Side-chain swaps in a minibinder against a DUF5318 protein

The target is a DUF5318 domain-containing protein from Corynebacterium.

Target sequence: MVEFQGQISHRFARAKTLAAWRANKVKQDTICDADSLLLAAAKFHGVPASTPCPICNKTNLREVLWVYGDELKRAAGSARSLTEIEQFAAAGLTFTVHRVEVCTNCKWNYLLMTAIAAPSYKSDT

Starting binder sequence: DIFENYRRLGELFPFSPIVFSQLKKGLLLAETPAEREIIRRAVESGFERSRRSGVADASIERLAQELLREIDRRIERLRQ

Co-folded model of the target and the binder:
Amino acid sequence: MVEFQGQISHRFARAKTLAAWRANKVKQDTICDADSLLLAAAKFHGVPASTPCPICNKTNLREVLWVYGDELKRAAGSARSLTEIEQFAAAGLTFTVHRVEVCTNCKWNYLLMTAIAAPSYKSDT
Amino acid sequence: DIFENYRRLGELFPFSPIVFSQLKKGLLLAETPAEREIIRRAVESGFERSRRSGVADASIERLAQELLREIDRRIERLRQ
């Protein structure tokens, strides 16, 4: 079982970034900058979201879960499914999870949420 | 309070390409010296955490140094 702790929602920063882009204060190429690794992760390991891309409005976003942490060893720095994250936590690992949205059309990408994933040690009764 | 969240990101989580991208975008929104300093400290804190945990490599170090140089340039220009 997995427990998510210390969640940081980045949704207000996302809203301010988009407002700044709409006001021409932030250039599109500075926010539509997903690299090839992130785009591949979105295409092959991402989960479709119901949200259309806020920049191009031509496709729905995909969401990717990136994991980091020293306990993950070689698995750190990779895109993982929720099932795999649950398996890591069931193995007793504590690590970082980032939920990232990606547009595979225009390369918009934004970190939506960051949390610590940890084992759930709830007592069995 | 988005800059408090950038501070927390740097204090609680290791520096990574994901954190780098988020902090770089935060720098786009920073309008005051204090806000820029929050981003700088978040990069430093997150990178130090990555280094201690053994997940920092040369590519992560380059990203951290690149962002720190950009922040330092912006802060230095404001002093002049």

None of these binders has been made or assayed, so every structure and outcome here is a prediction.

1. What happens when the starting binder takes R8H and F13L together? Its Arg8 rests against the target's Ile8, while Phe13, in a binder loop, spreads across target Ile8, Thr96, Thr114, Ala115 and Ile116. The variant ranks far worse. The new His8 still meets target Ile8, but Leu13 finds no lasting contact, and the binder's Leu9 and Ile18 also lose packing. Losing the broad ring is the likelier cause, though the swaps are not separated. The start remains the running best.

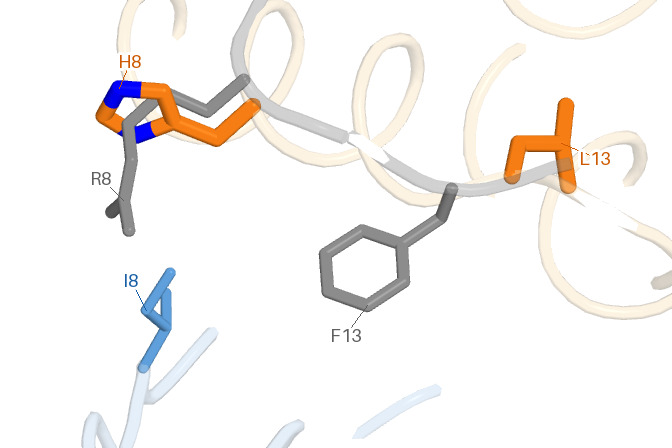
R8H and F13L near target Ile8, with the old binder overlaid on the new pose, old side chains gray, new ones orange and target residues blue. In every panel, a dashed line is a polar contact in that particular model; only those that persist from model to model count as bonds in the text.

2. How does S21R fare in the binder's second helix? Ser21 only grazes the target's Asn109. Computed binding goes up. Arg21 lies against target Asp33, forms a salt bridge with Asp35 and hydrogen-bonds to Asn109, while the binder's Lys25 gives up its own bonds to that asparagine. A long, positive side chain probably suits this acidic patch, which serine is too short to reach. S21R is carried forward.

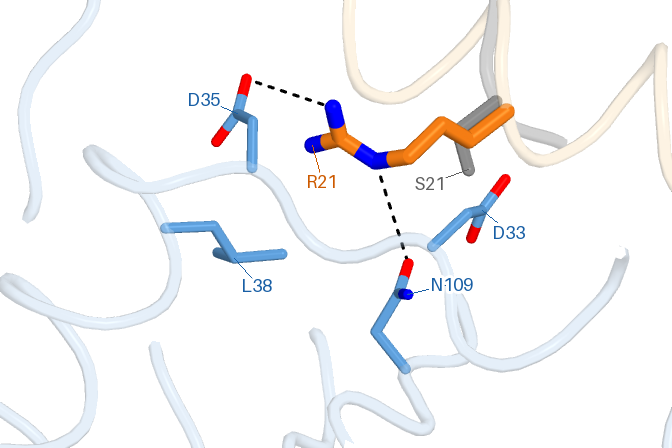
S21R beside target Asp33, Asp35, Leu38 and Asn109.

3. What does N5G do in the first helix? The binder's Asn5 touches target Ile8 and hydrogen-bonds to the backbone of Ser9. The ranking hardly moves, and the running best stays. Gly5 only brushes target Ile8 and His10. The lost bond seems to be worth little, perhaps because water can satisfy the same groups.

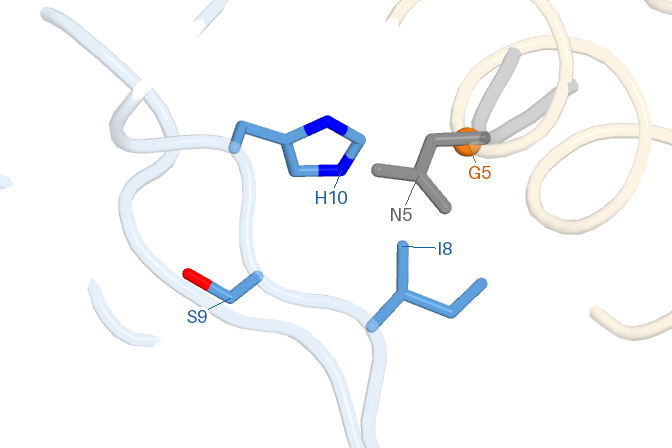
N5G with target Ile8, Ser9 and His10.

4. What comes of V19Y in the second helix? The binder's Val19 makes only glancing contact with target His98. The result is a large predicted loss, and the swap is dropped. Tyr19 has no stable partner on the target, and the binder's Arg21 loses its hydrogen bond to target Asn109. The contacts explain little of this; the bulky ring may disturb how the helix sits.

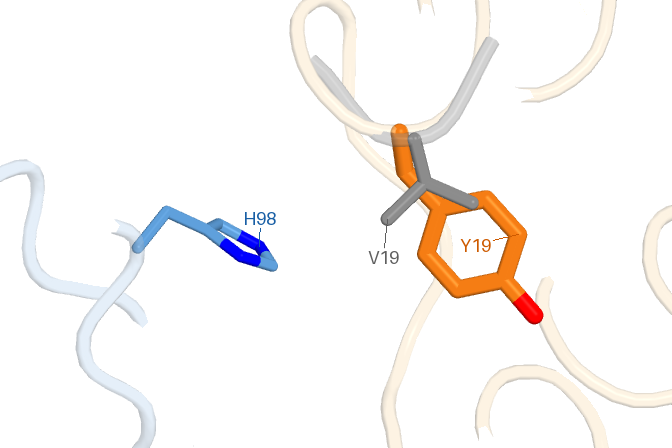
V19Y next to target His98.

5. How do Q22V and L29E affect the same helix? The binder's Gln22 nestles against target Tyr110 and Leu111, hydrogen-bonding to the tyrosine and to the leucine's backbone, while its Leu29 leans on target Lys16. This pair ranks far worse and is discarded. The binder cannot be placed on the target reliably, so there are no new contacts to interpret. Valine cannot make glutamine's side-chain hydrogen bonds, but either swap could be responsible.

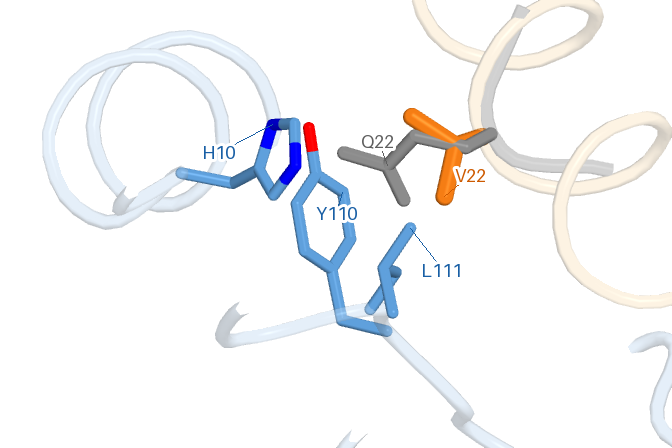
Q22V with target His10, Tyr110 and Leu111.

6. What about Q22H alone? In the running best, Gln22 engages target Tyr110 and Leu111 through both packing and hydrogen bonds. The modelled interaction gets stronger. His22 stays against both residues and, in place of the old bonds, touches and hydrogen-bonds to target His10. A compact polar ring seems well suited to bridging these parts of the target. Q22H joins S21R in the running best.

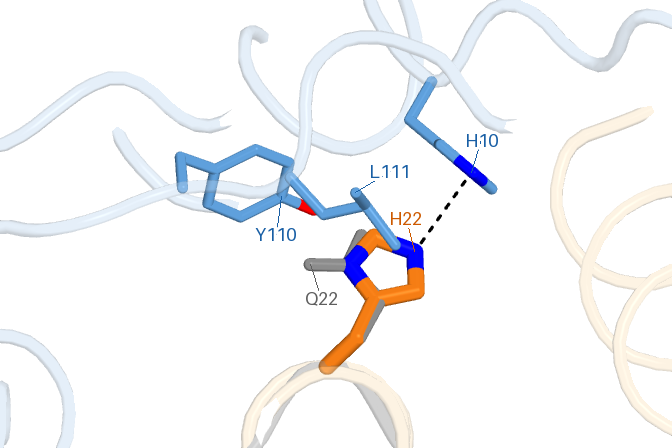
Q22H among target His10, Tyr110 and Leu111.

7. Where do N5Y and V19N lead? The binder's Asn5 contacts target Ile8 and the Ser9 backbone, and its Val19 skims target His98. Computed binding goes down, so neither is kept. Tyr5 hydrogen-bonds to target His10 and touches Ala13, while Asn19 bonds to target His98. However, the binder's Arg8, Leu9 and Phe13 all lose some packing, which suggests that the new bonds come at the expense of the surrounding fit.

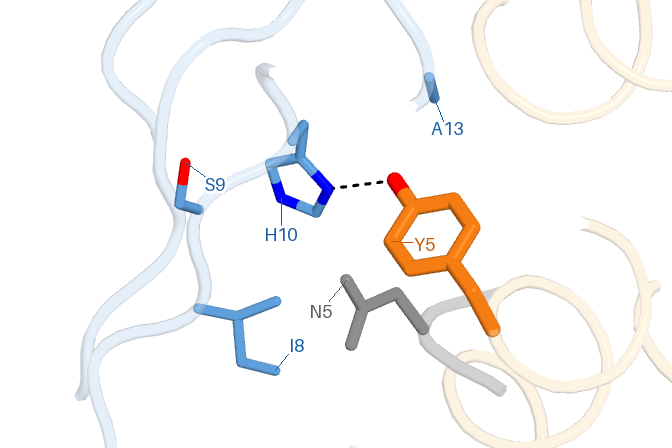
N5Y near target Ile8, Ser9, His10 and Ala13.

8. What is the effect of R8G with F15L? The binder's Arg8 lies against target Ile8, and its loop residue Phe15 just reaches target Tyr68. The combination is computed to be unfavorable and is set aside. Gly8 scarcely meets target Ile8, and Leu15 holds no consistent contact. Glycine may loosen the first helix, or Phe15 may help shape the binder's loop; this variant cannot distinguish the two.

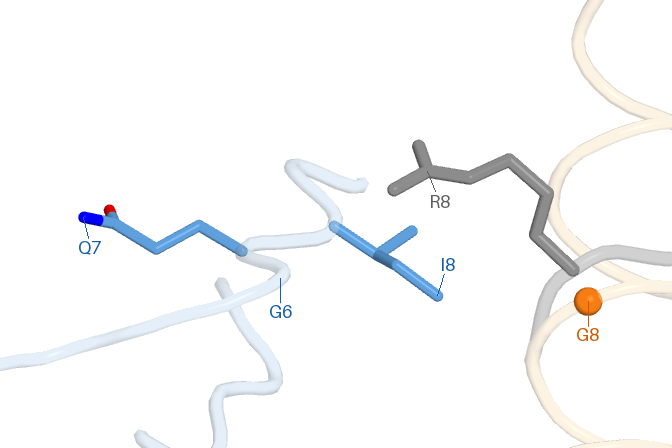
R8G beside target Gly6, Gln7 and Ile8.

9. How does the binder respond to I2Y and F15I? Its Ile2, early in the first helix, sits on target Phe12, Ala13 and Lys16, while its Phe15 brushes target Tyr68. The modelled interaction gets much weaker, and the running best stands. Tyr2 keeps the same partners, and Ile15 has no lasting one, so the contacts do not explain the drop. Another loss involving Phe15 hints at a structural role for that ring, without isolating it.

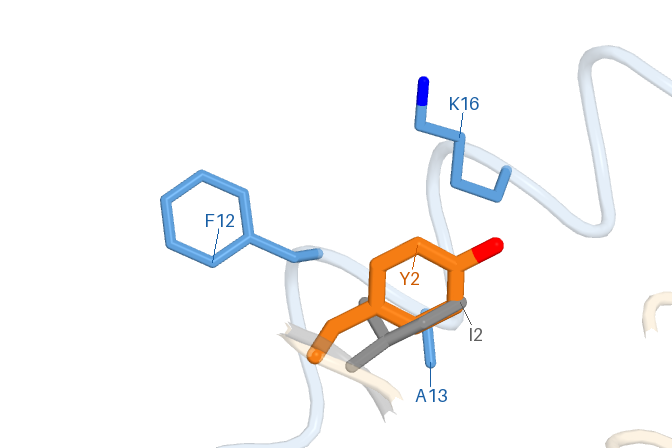
I2Y against target Phe12, Ala13 and Lys16.

10. What if the first helix takes N5M and L9D? Its Asn5 engages target Ile8 and Ser9, and its Leu9 rests on target Thr114. The variant ranks worse and is not retained. Met5 keeps only the contact with target Ile8, and Asp9 leaves target Thr114 to hydrogen-bond with His10. The binder's Phe13 also slips off target Ala115. Since glycine was tolerated at position 5, the cost of partly burying a charge at position 9 is a plausible explanation.

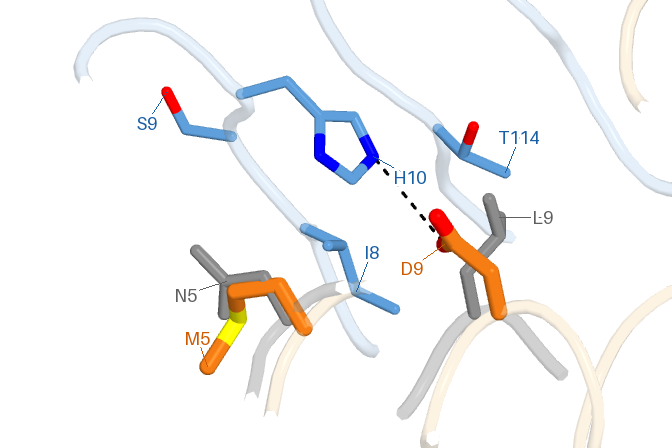
N5M and L9D with target Ile8, Ser9, His10 and Thr114.

11. How do I18P and V55L work out together? The binder's Ile18, in the second helix, covers Trp66, His98, Val100 and Leu111 on the target's strands. Its loop residue Val55 meets target Tyr68, Gly69 and Asp70. Predicted binding is about level, and neither swap is adopted. Pro18 retains only target Trp66 and His98, while Leu55 keeps valine's partners and adds a backbone hydrogen bond to target Tyr68. A loss and a gain may cancel, or both swaps may matter little.

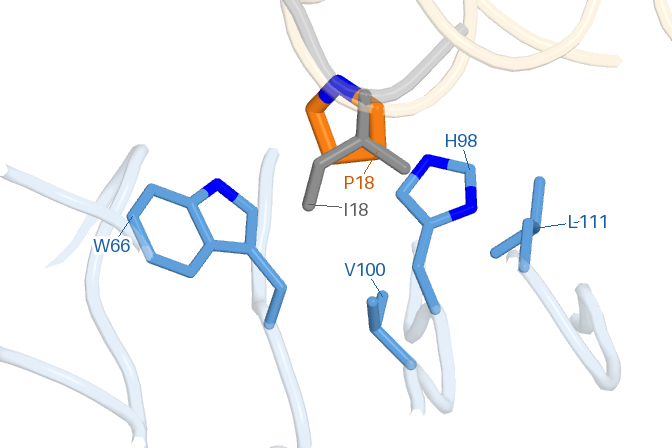
I18P with target Trp66, His98, Val100 and Leu111.

12. And if V55L is paired with R36A? The binder's Val55 lies along target Tyr68, Gly69 and Asp70, whereas its Arg36, in the third helix, has no regular contact with the target. This brings a predicted gain. Leu55 keeps the same partners, Ala36 stays off the interface, and the binder's Ser53 now touches target Asp70. The longer leucine may fit this edge more snugly, though an indirect effect of R36A is also possible. Both swaps enter the running best.

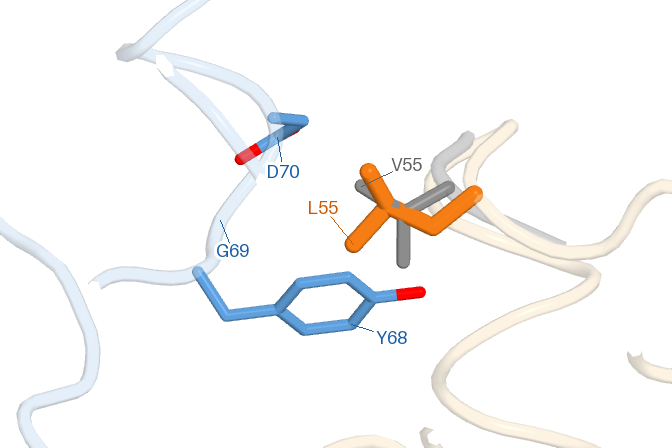
V55L beside target Tyr68, Gly69 and Asp70.

13. What does L9T change? The binder's Leu9 extends from the first helix to target Thr114. The variant ranks about the same, so leucine stays. Thr9 only grazes target Ile8 and His10, while the binder's Ile18 picks up target Leu38. The contact with Thr114 appears dispensable for this position, at least when the replacement is small and uncharged.

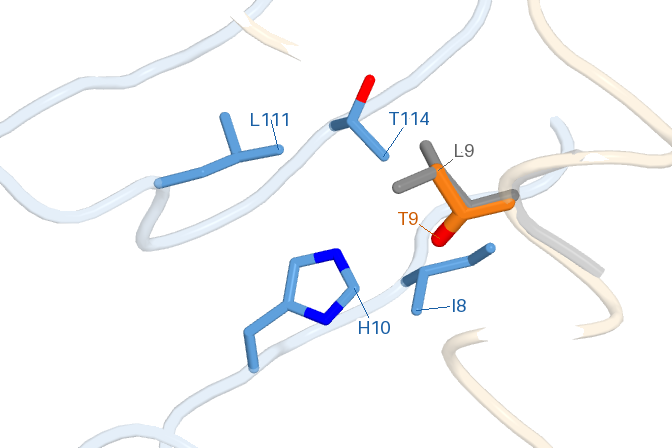
L9T near target Ile8, His10, Leu111 and Thr114.

14. What follows from I2M with R21L? The binder's Ile2 touches target Phe12, Ala13 and Lys16, and its Arg21 meets target Asp33 and pairs with Asp35. Computed binding is essentially unchanged, as is the running best. Met2 lets go of target Phe12 and Leu21 loses the salt bridge, but the binder's Lys25 bonds to target Asn109 and its Leu29 reaches target Thr17. These contacts may compensate, so arginine looks useful at position 21 without being essential.

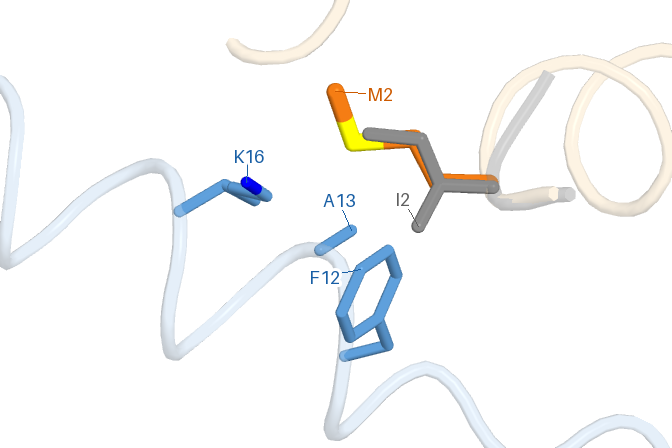
I2M with target Phe12, Ala13 and Lys16.

15. How does a variant with N5D and F13H compare? The binder's Asn5 contacts target Ile8 and Ser9, and its Phe13 spans target Ile8, Thr96, Thr114, Ala115 and Ile116. There is no clear predicted change, and the pair is left out. Asp5 keeps only target Ile8. His13 loses that residue but holds the rest of the patch and hydrogen-bonds to target Thr96. Set beside the earlier leucine variant, this suggests that a flat ring matters more here than hydrophobicity alone.

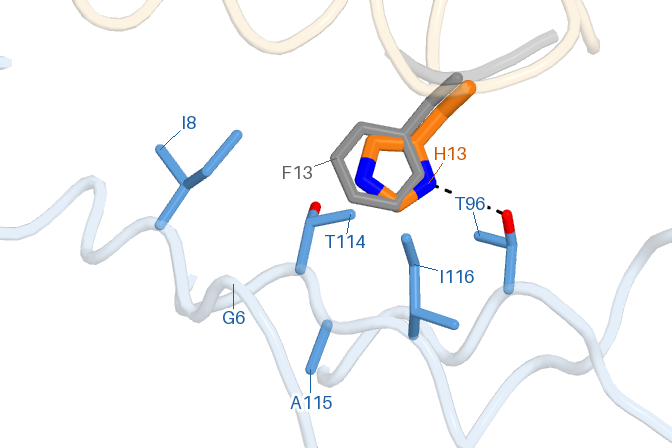
F13H among target Gly6, Ile8, Thr96, Thr114, Ala115 and Ile116.

16. What does S16Q do in the loop before the second helix? The binder's Ser16 sits against target Tyr68. The modelled interaction holds steady, and serine remains. Gln16 preserves that contact and adds a hydrogen bond to target Trp66. The bond may only just repay the cost of shedding water and fixing a flexible side chain in place.

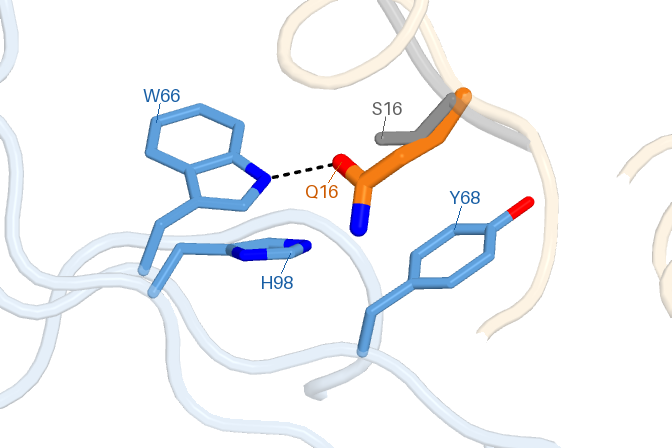
S16Q near target Trp66, Tyr68 and His98.

17. How does H22W fare? The binder's His22 fits against target His10, Tyr110 and Leu111, with a hydrogen bond to His10. The swap is computed to be unfavorable, so histidine stays. Trp22 touches the same residues but bonds to target Tyr110 instead, as glutamine did just before Q22H. The site probably prefers the bond to His10, and the larger ring may also crowd it.

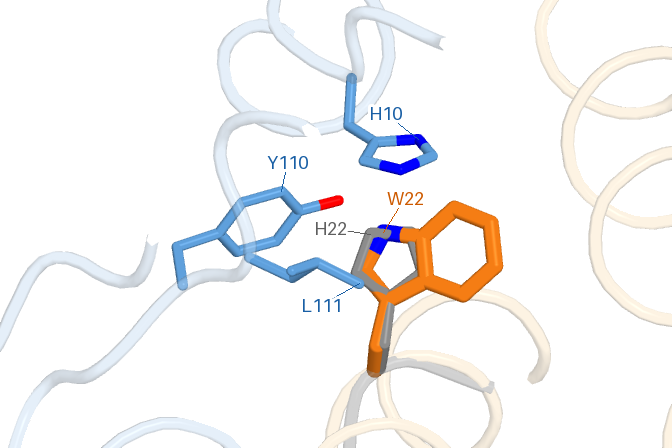
H22W with target His10, Tyr110 and Leu111.

18. What happens when L9T is combined with L29G? The binder's Leu9 contacts target Thr114, and its Leu29, in the second helix, contacts target Lys16. The variant roughly ties with the running best and does not replace it. Thr9 now hydrogen-bonds to target His10, Gly29 hardly reaches target Lys16, and the binder's Arg21 regains its bond to target Asn109. Either the leucines contribute little, or the polar contacts make up for them.

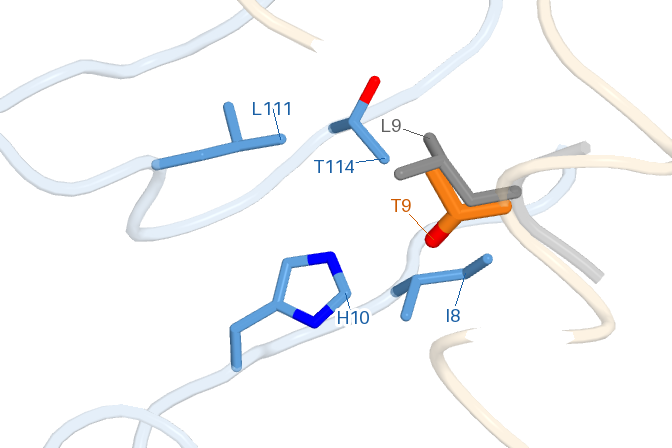
L9T beside target Ile8, His10, Leu111 and Thr114.

19. What is the result of R8H with H22T? The binder's Arg8 leans on target Ile8, while its His22 links target His10, Tyr110 and Leu111. Computed binding goes down, and the pair is dropped. His8 makes only faint contact with target Ile8, and Thr22 keeps just target Leu111. Threonine is probably too short to bridge the site, although R8H may share in the loss.

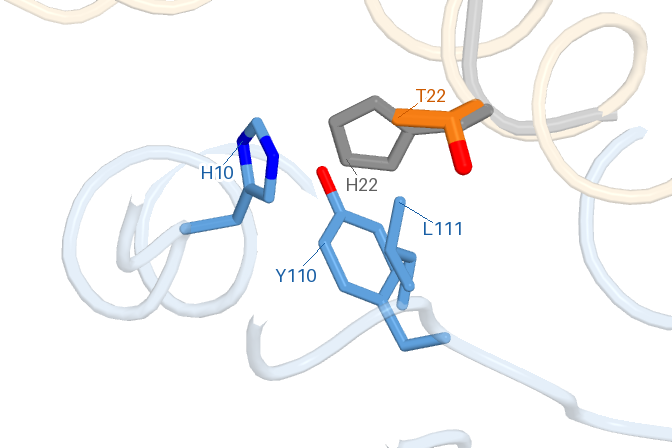
H22T near target His10, Tyr110 and Leu111.

The best design overall is variant 12, which carries S21R, Q22H, R36A and V55L. It ranks far better than the start, and its interface is predicted with confidence.

Final binder sequence: DIFENYRRLGELFPFSPIVFRHLKKGLLLAETPAEAEIIRRAVESGFERSRRSGLADASIERLAQELLREIDRRIERLRQ

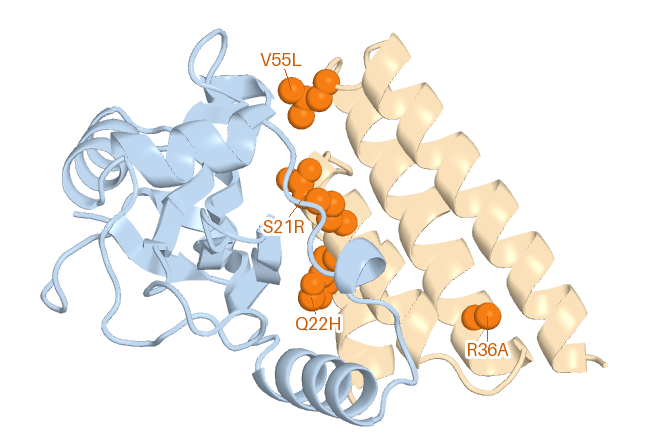
The final complex, with the target pale blue, the binder pale orange and the side chains that differ from the start as orange spheres.

So what does this target want from a binder? The predictions favor a compact polar ring at binder position 22, where histidine bonds to target His10 while lying against Tyr110 and Leu111. At position 21 they prefer arginine to serine, probably because it reaches target Asp33 and Asp35, though leucine is tolerated alongside I2M.

Packing carries much of the remaining modelled interface. Binder position 13 appears to need a flat ring over target Thr96 and Thr114 through Ile116. The binder's Ile18 supplies a nonpolar side chain near target Trp66 and His98, and its Leu55, favored together with Ala36, covers target Tyr68 through Asp70. Binder positions 2, 5, 9, 16 and 29 each accept some change.

The predictions argue against tyrosine at binder position 19 and tryptophan at 22. Less certainly, since the swaps came in pairs, they disfavor short branched residues at 22, leucine at 13, aspartate at 9 and replacing the binder's Arg8 or Phe15. An added hydrogen bond is not enough by itself for a predicted gain, and a residue that scarcely meets the target is not necessarily safe to change.